Client: My target is a glutaredoxin domain-containing protein from Bacillota: MVTFYGSHICGGCREAKELFAQKGFSDFQFVEITESTDNLRAFLQLRDHREELRQAREAGMIGIPCFVREDGSITLEAADVLKEAGLGC

My starting binder is this nanobody: EVQLVESGGGLVQPGGSLTLSCAASGSISIFDFMAWYRQAPGKKRELVAGIFSDGSTLYMDSVKGRFTISRDNAKNSVYLQMNSLRAEDTAVYYCAAFLISRSSNRLYWGQGTLVTVSS

Structure prediction before any mutation:
Amino acid sequence: MVTFYGSHICGGCREAKELFAQKGFSDFQFVEITESTDNLRAFLQLRDHREELRQAREAGMIGIPCFVREDGSITLEAADVLKEAGLGC
Amino acid sequence: EVQLVESGGGLVQPGGSLTLSCAASGSISIFDFMAWYRQAPGKKRELVAGIFSDGSTLYMDSVKGRFTISRDNAKNSVYLQMNSLRAEDTAVYYCAAFLISRSSNRLYWGQGTLVTVSS
């Protein structure tokens, strides 16, 4: 199960959810970072420190959508998640 | 364009107090979350305190009870009241604003204000 950090307001997050639904991918848990201090704290530990978020930090981006795999590795690309699930064709 | 300007930094004795201010160039009501970060020499920039648009607050454990974040939408400003200051609080303090919308996913920074806690 992939942890999907994002916000229901964010356009990129909405697009990722729509793409997952279109491809039949549901093995994720959405974590809304704008509605919970605990959720935001958890996301910022990743965003502020992880190498995978470096480009987002340098570009002045928040870094959502952000996908954390079960092994703790991170991608910011919904397409990577779909490809790994065998749904990227 | 969003601009954030910090002020209020300076040299203070241990146990002392300072109030940091962050003035925004426009309405702060557009931001989902505003925060203070700090960066000590040789360390990564880290979250100190934050405030949501609904007034809910978040603090790192080491400052909880000593620091208070607040916002004043009418003045387009966010404040950090720092009490019982310690040498470990010495850092450049940065104001940050999170803008999330359908078309934007950005974090804006101020230039920073230096706080030095030294006897």

Where do they meet?

Consultant: The site includes a helical stretch of the target, with Thr37, Leu40, Arg41, Leu44 and Asp48, and loops around its Ile9, Thr34 and Ile62. Numbering is sequential along each chain, with no antibody scheme. Every structure and binding effect here is a prediction, presumably a reasonable guess, and none is measured.

Client: Binder Ile100, in CDR3, rests against target Ser7, Ile9, Cys10 and Ile62. Is p.Ile100Met likely to reinforce the interaction?

Consultant: No, it is predicted to undermine it severely. The mutant has no reliable placement on the target. Methionine is also hydrophobic, so isoleucine's compact, branched shape may be what matters.

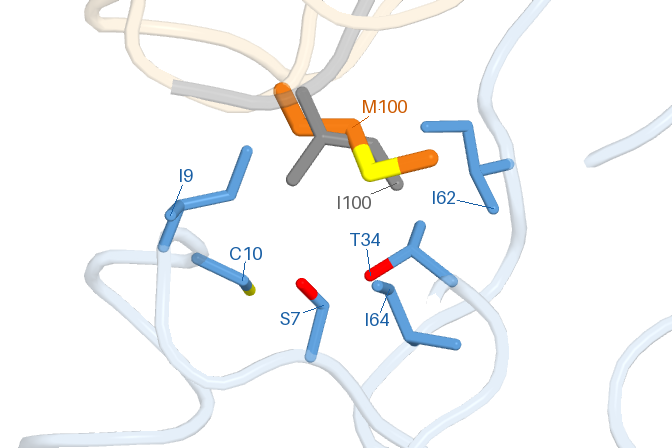
The p.Ile100Met swap near target Ser7, Ile9, Cys10 and Ile62, with the old side chain gray, the new one orange and target residues blue. Here and below, any dashes link polar atoms that lie close in one sampled model; the description keeps to bonds found in a majority of the models.

Client: Binder Phe98 touches target Leu44 and Ile62. I need something at least as good as the parent, the best design so far. Does p.Phe98Ser clear that bar?

Consultant: No, it is predicted to fall far short, with no convincing docked arrangement. A small, polar serine probably leaves those two hydrophobic side chains uncovered.

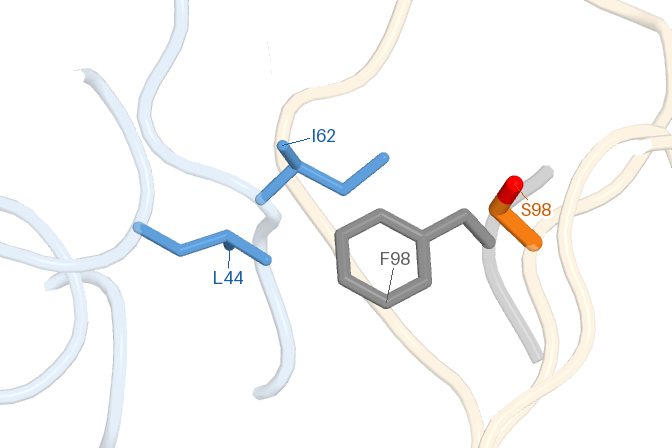
The p.Phe98Ser swap, overlaid on the parent's pose, beside target Leu44 and Ile62.

Client: Binder Asn105 pairs backbones with target Ile62, and both touches target Ile64 and hydrogen-bonds to its backbone. Would p.Asn105Val help or hurt?

Consultant: It should hurt greatly, by the prediction, and the complex becomes uncertain. Valine has no polar amide and branches near the backbone, which may disturb the close fit against this loop.

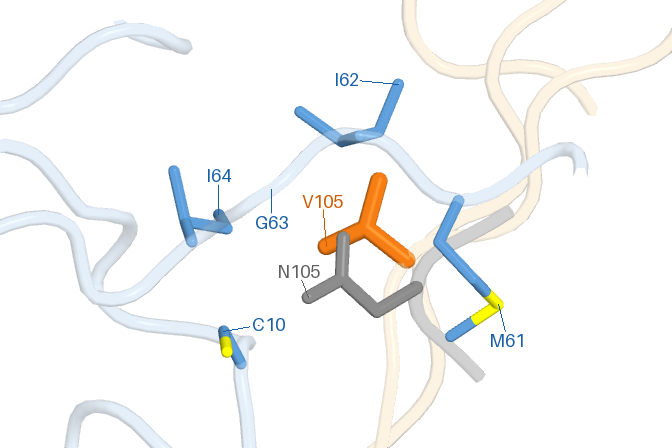
The p.Asn105Val swap among target Cys10, Ile62 and Ile64.

Client: Binder Phe52 contacts target Thr34, Ser36, Thr37 and Leu40, and binder Leu58 meets target Thr37 and Arg41. Binder Arg102 pairs backbones with target Gly11, near the target's likewise positive Arg14. Are p.Phe52Leu, p.Leu58Arg and p.Arg102Asp together likely to make it stickier?

Consultant: No, it is expected to be much less sticky, and no dependable pose emerges. An arginine near target Arg41 could be repelled, but the three swaps cannot be judged separately.

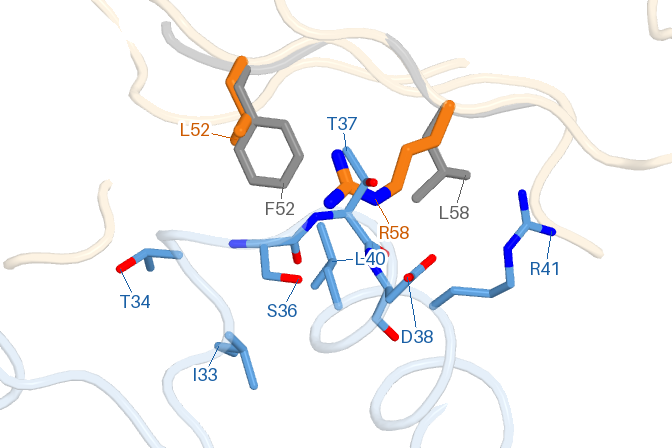
The p.Phe52Leu and p.Leu58Arg swaps on the parent's pose, with target Thr37, Leu40 and Arg41.

Client: Back at binder Asn105, against target Ile62 and Ile64, how does p.Asn105Ile fare compared with the parent?

Consultant: It fares far worse in the prediction, with no trustworthy contacts to read. As with valine, a branched hydrocarbon seems a poor substitute for the amide, despite the hydrophobic neighbors.

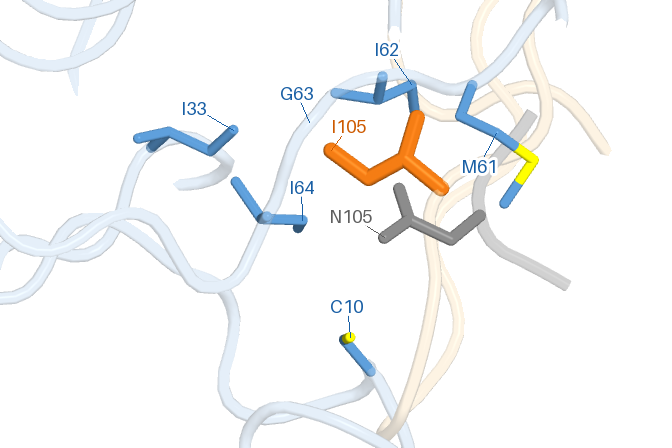
The p.Asn105Ile swap on the parent's pose, near target Ile62, Gly63 and Ile64.

Client: Binder Phe98 covers target Leu44 and Ile62, while binder Arg102 and Leu107 pair backbones with target Gly11 and Gly60, respectively. Would p.Phe98Met, p.Arg102Thr and p.Leu107Val reinforce the interaction?

Consultant: No, they are predicted to weaken it greatly, leaving the binder's position unresolved. Losing the aromatic ring would fit the serine result, though either other swap could contribute.

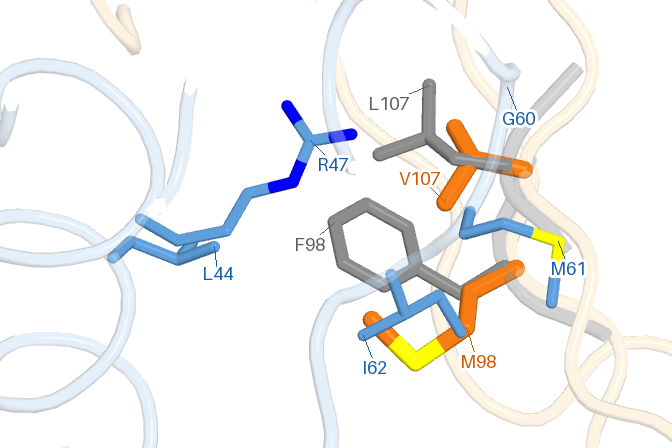
The p.Leu107Val and p.Phe98Met swaps on the parent's pose, with target Leu44, Gly60 and Ile62.

Client: Binder Leu107 has that backbone hydrogen bond to target Gly60. Does p.Leu107Ile at least match the parent?

Consultant: Yes, it is predicted to surpass it, and becomes the new parent. Ile107 keeps the bond and adds packing against target Ile62, although binder Leu58 loses touch with target Arg41. Moving the branch toward the backbone, without shortening the side chain, probably brings it within reach of that hydrophobic surface.

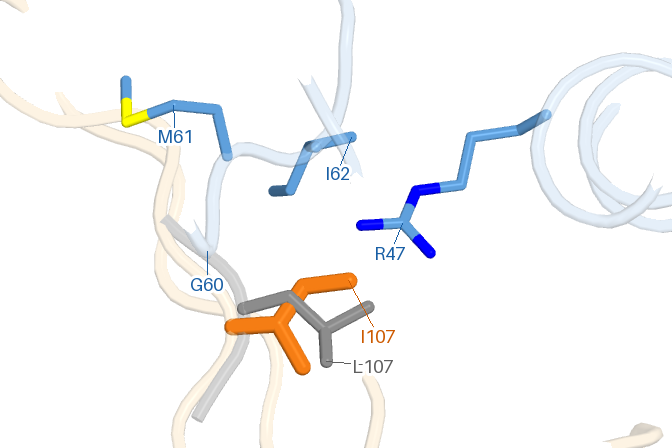
The p.Leu107Ile swap beside target Arg47, Gly60 and Ile62.

Client: Binder Phe33 lies on target Leu40, binder Ser101 grazes target Ile9, Cys10 and Gly11, and binder Asn105 meets target Ile62 and Ile64. Would p.Phe33Gln, p.Ser101Tyr and p.Asn105Asp help or hurt?

Consultant: They are predicted to hurt badly, and no clear binding mode remains. Lost hydrophobic cover, added bulk or a partly buried charge could each be responsible.

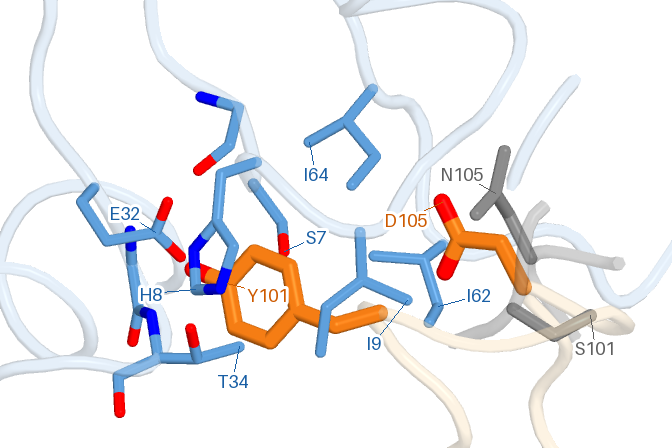
The p.Asn105Asp and p.Ser101Tyr swaps on the parent's pose, near target Ile9, Ile62 and Ile64.

Client: Binder Leu58, in CDR2, now leans on just target Thr37. Is p.Leu58Asp likely to make the binder stickier?

Consultant: No, it is modelled as less sticky. Asp58 keeps that contact and forms a salt bridge with target Arg41. However, binder Tyr37 stops packing against target Asp48, and binder Arg102 loses a backbone bond that the parent makes with target Ile9. The new charge pair may not repay those losses and the cost of stripping water from aspartate.

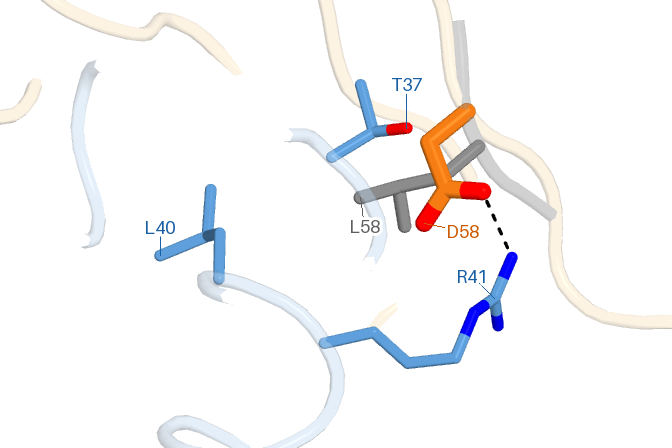
The p.Leu58Asp swap with target Thr37, Leu40 and Arg41.

Client: Binder Ile107 bonds to target Gly60 and nestles against target Ile62. Briefly, how does p.Ile107Tyr fare?

Consultant: Far worse than the parent, as computed, and it cannot be placed with confidence. The large ring is probably too bulky where the two backbones meet.

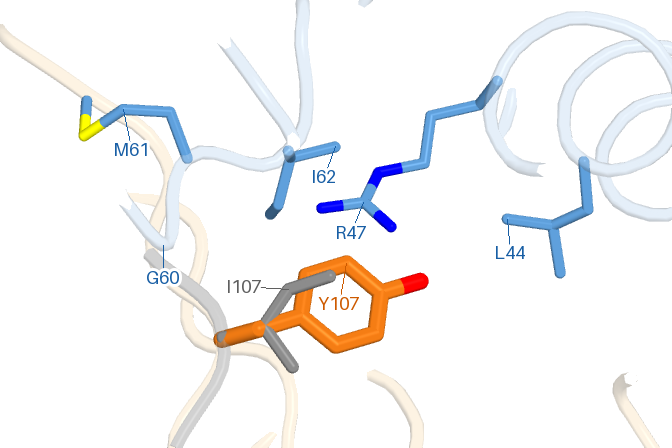
The p.Ile107Tyr swap on the parent's pose, near target Arg47, Gly60 and Ile62.

Client: Binder Ser56 only brushes target Thr37. Is p.Ser56Glu likely to reinforce the interaction?

Consultant: No, predicted binding stays about the same, so the parent stands. Glu56 makes fuller contact with target Thr37, while binder Arg102 loses its backbone bond to target Ile9. The two changes may cancel.

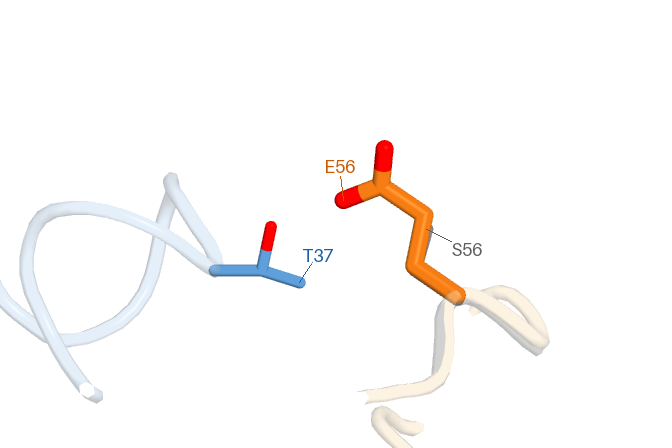
The p.Ser56Glu swap beside target Thr37.

Client: Binder Leu99 hardly reaches target Ile62. Does p.Leu99Ile clear the bar set by the parent?

Consultant: No, it is predicted to fall far below it, without a credible pose. Direct contacts don't explain this; perhaps the leucine supports the shape of CDR3.

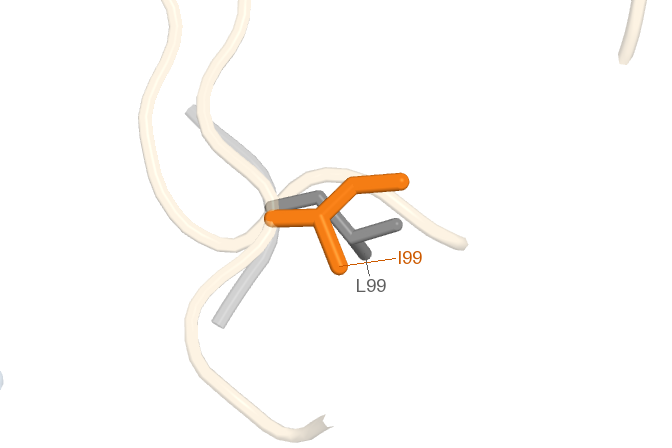
The p.Leu99Ile swap, with no target residue close enough to draw.

Client: Binder Phe33 and Phe52 share target Leu40, the latter also covering target Thr34, Ser36 and Thr37. Binder Arg102 pairs backbones with target Ile9 and Gly11 and lies against target Arg14. Would p.Phe33His, p.Phe52Tyr and p.Arg102Asn help or hurt?

Consultant: They are expected to hurt a great deal, and the docking is unreliable. More polar rings may suit target Leu40 poorly, but this mutant isolates no single swap.

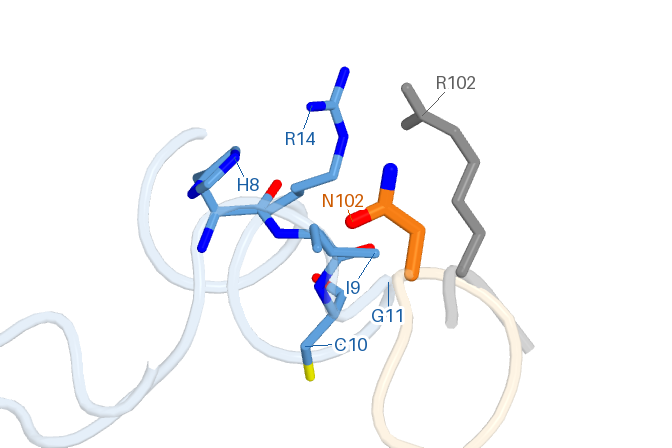
The p.Arg102Asn swap on the parent's pose, with target Ile9, Gly11 and Arg14.

Client: Binder Phe52 and Arg102 have those same contacts, and binder Ile28, in CDR1, has no consistent one. Are p.Ile28Thr, p.Phe52Leu and p.Arg102Ser likely to make it stickier?

Consultant: Yes, it is predicted to be stickier, and all three pass into the parent. Thr28 still makes no steady contact, Leu52 keeps all four of the ring's partners, and Ser102 retains only the backbone bond to target Gly11. Binder Leu58 gains contact with target Leu40, and binder Ile107 with target Arg47.

Removing a positive charge beside target Arg14 is a plausible reason, though the credit cannot be divided. Since p.Phe52Leu also appears in an earlier, much poorer mutant, its companions seem to matter.

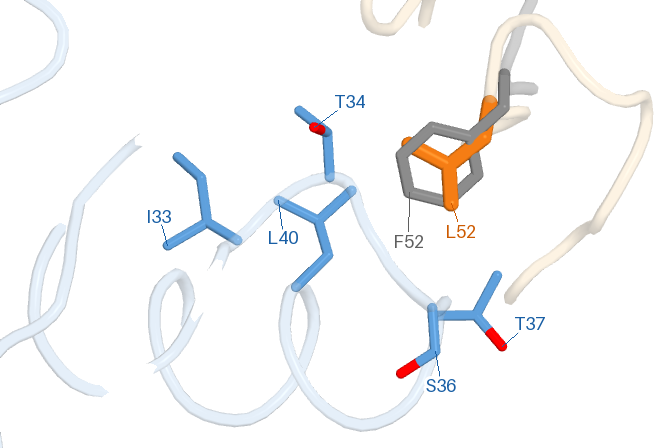
The p.Phe52Leu swap among target Thr34, Ser36, Thr37 and Leu40.

Client: Binder Asp32 skims target Thr34, and binder Leu52 has those four partners. Binder Asn105 touches target Cys10, Ile62 and Ile64, still pairing backbones with Ile62. How does a mutant with p.Asp32Leu, p.Leu52Val and p.Asn105Met fare?

Consultant: It is predicted to fare far worse. Leu32 settles against target Thr34 and Met105 keeps the asparagine's contacts, but Val52 merely grazes target Thr37. Binder Leu58 loses target Thr37, and binder Ile100 loses target Ser7 and Cys10. Valine may be too short, or methionine may displace neighboring parts of CDR3.

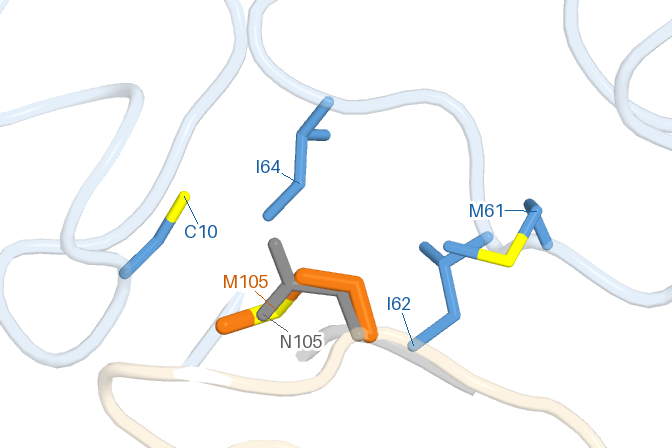
The p.Asn105Met swap with target Cys10, Ile62 and Ile64.

Client: Binder Arg106 lies along target Met61. Is p.Arg106Trp likely to reinforce the interaction?

Consultant: No, it is predicted to undermine it. Trp106 touches target Gly60 as well as Met61, so the contacts don't account for the drop. A flexible, charged side chain may simply suit this spot better.

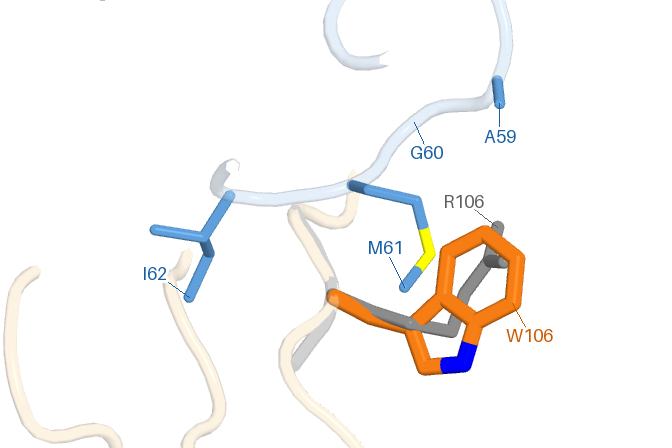
The p.Arg106Trp swap near target Ala59, Gly60 and Met61.

Client: Binder Asp32, in CDR1, has only that faint contact with target Thr34. Is p.Asp32Phe at least as good as the parent?

Consultant: Yes, the prediction puts it ahead, and it is carried forward. Phe32 presses against target Thr34 and Ile62, probably bridging the two loops with its nonpolar ring. That apparently outweighs binder Leu52 losing target Thr34, Ser36 and Leu40, and binder Lys64 approaching the like-charged target Arg41.

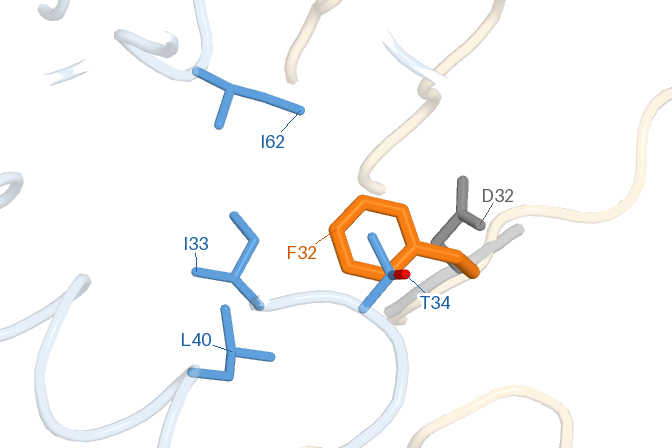
The p.Asp32Phe swap beside target Thr34, Leu40 and Ile62.

Client: Binder Leu52 now rests on target Thr37 alone. Would p.Leu52Tyr help or hurt?

Consultant: It is predicted to hurt severely, with no well-defined complex. Phenylalanine fits here in earlier parents, so the trouble may be tyrosine's hydroxyl, or less room for a ring now that binder Phe32 is present.

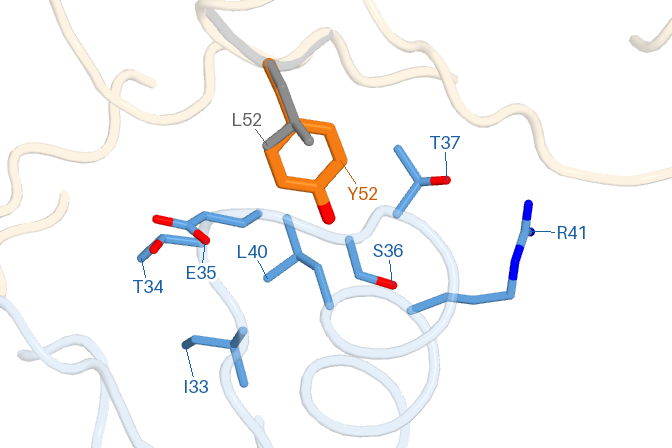
The p.Leu52Tyr swap on the parent's pose, with target Thr34, Thr37 and Leu40.

Client: Which design is best overall?

Consultant: The one carrying p.Ile28Thr, p.Asp32Phe, p.Phe52Leu, p.Arg102Ser and p.Leu107Ile. It is predicted to be far better than the start, with a confidently modelled interface. Its sequence is: EVQLVESGGGLVQPGGSLTLSCAASGSTSIFFFMAWYRQAPGKKRELVAGILSDGSTLYMDSVKGRFTISRDNAKNSVYLQMNSLRAEDTAVYYCAAFLISSSSNRIYWGQGTLVTVSS

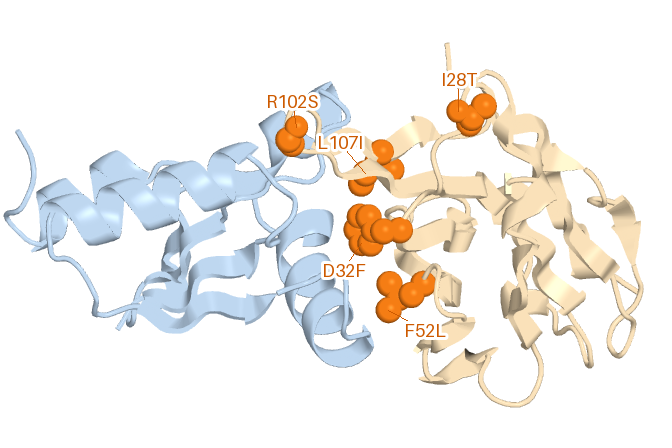
The whole final complex, with the target pale blue, the binder pale orange and side chains that differ from the start as orange spheres.

Client: So what does this target want from a binder?

Consultant: The predictions favor closely fitted hydrophobic cover around target Ile62, from aromatic rings at binder positions 32 and 98 and isoleucines at 100 and 107. Backbone hydrogen bonds tie binder Ser102, Asn105 and Ile107 to target Gly11, Ile62 and Gly60, respectively. Asparagine is preferred at 105, and a small neutral residue may suit 102, though that swap never appears alone.

Along the target's helix, the favored design sets binder Phe33 on target Leu40 and Leu44, and binder Leu52 and Leu58 on target Thr37. Hydrogen bonds join binder Tyr37 to target Asp48, and the backbone of binder Tyr59 to target Arg41. The predictions also favor keeping binder Leu99 and Arg106, the latter now bonding to the backbone of target Ala59.

In the binder, they disfavor tyrosine at 52 or 107, aspartate at 58, serine at 98, isoleucine at 99, methionine at 100, valine or isoleucine at 105, and tryptophan at 106. Side-chain shape seems to count down to the difference between leucine and isoleucine, and an extra contact or salt bridge does not by itself improve predicted binding.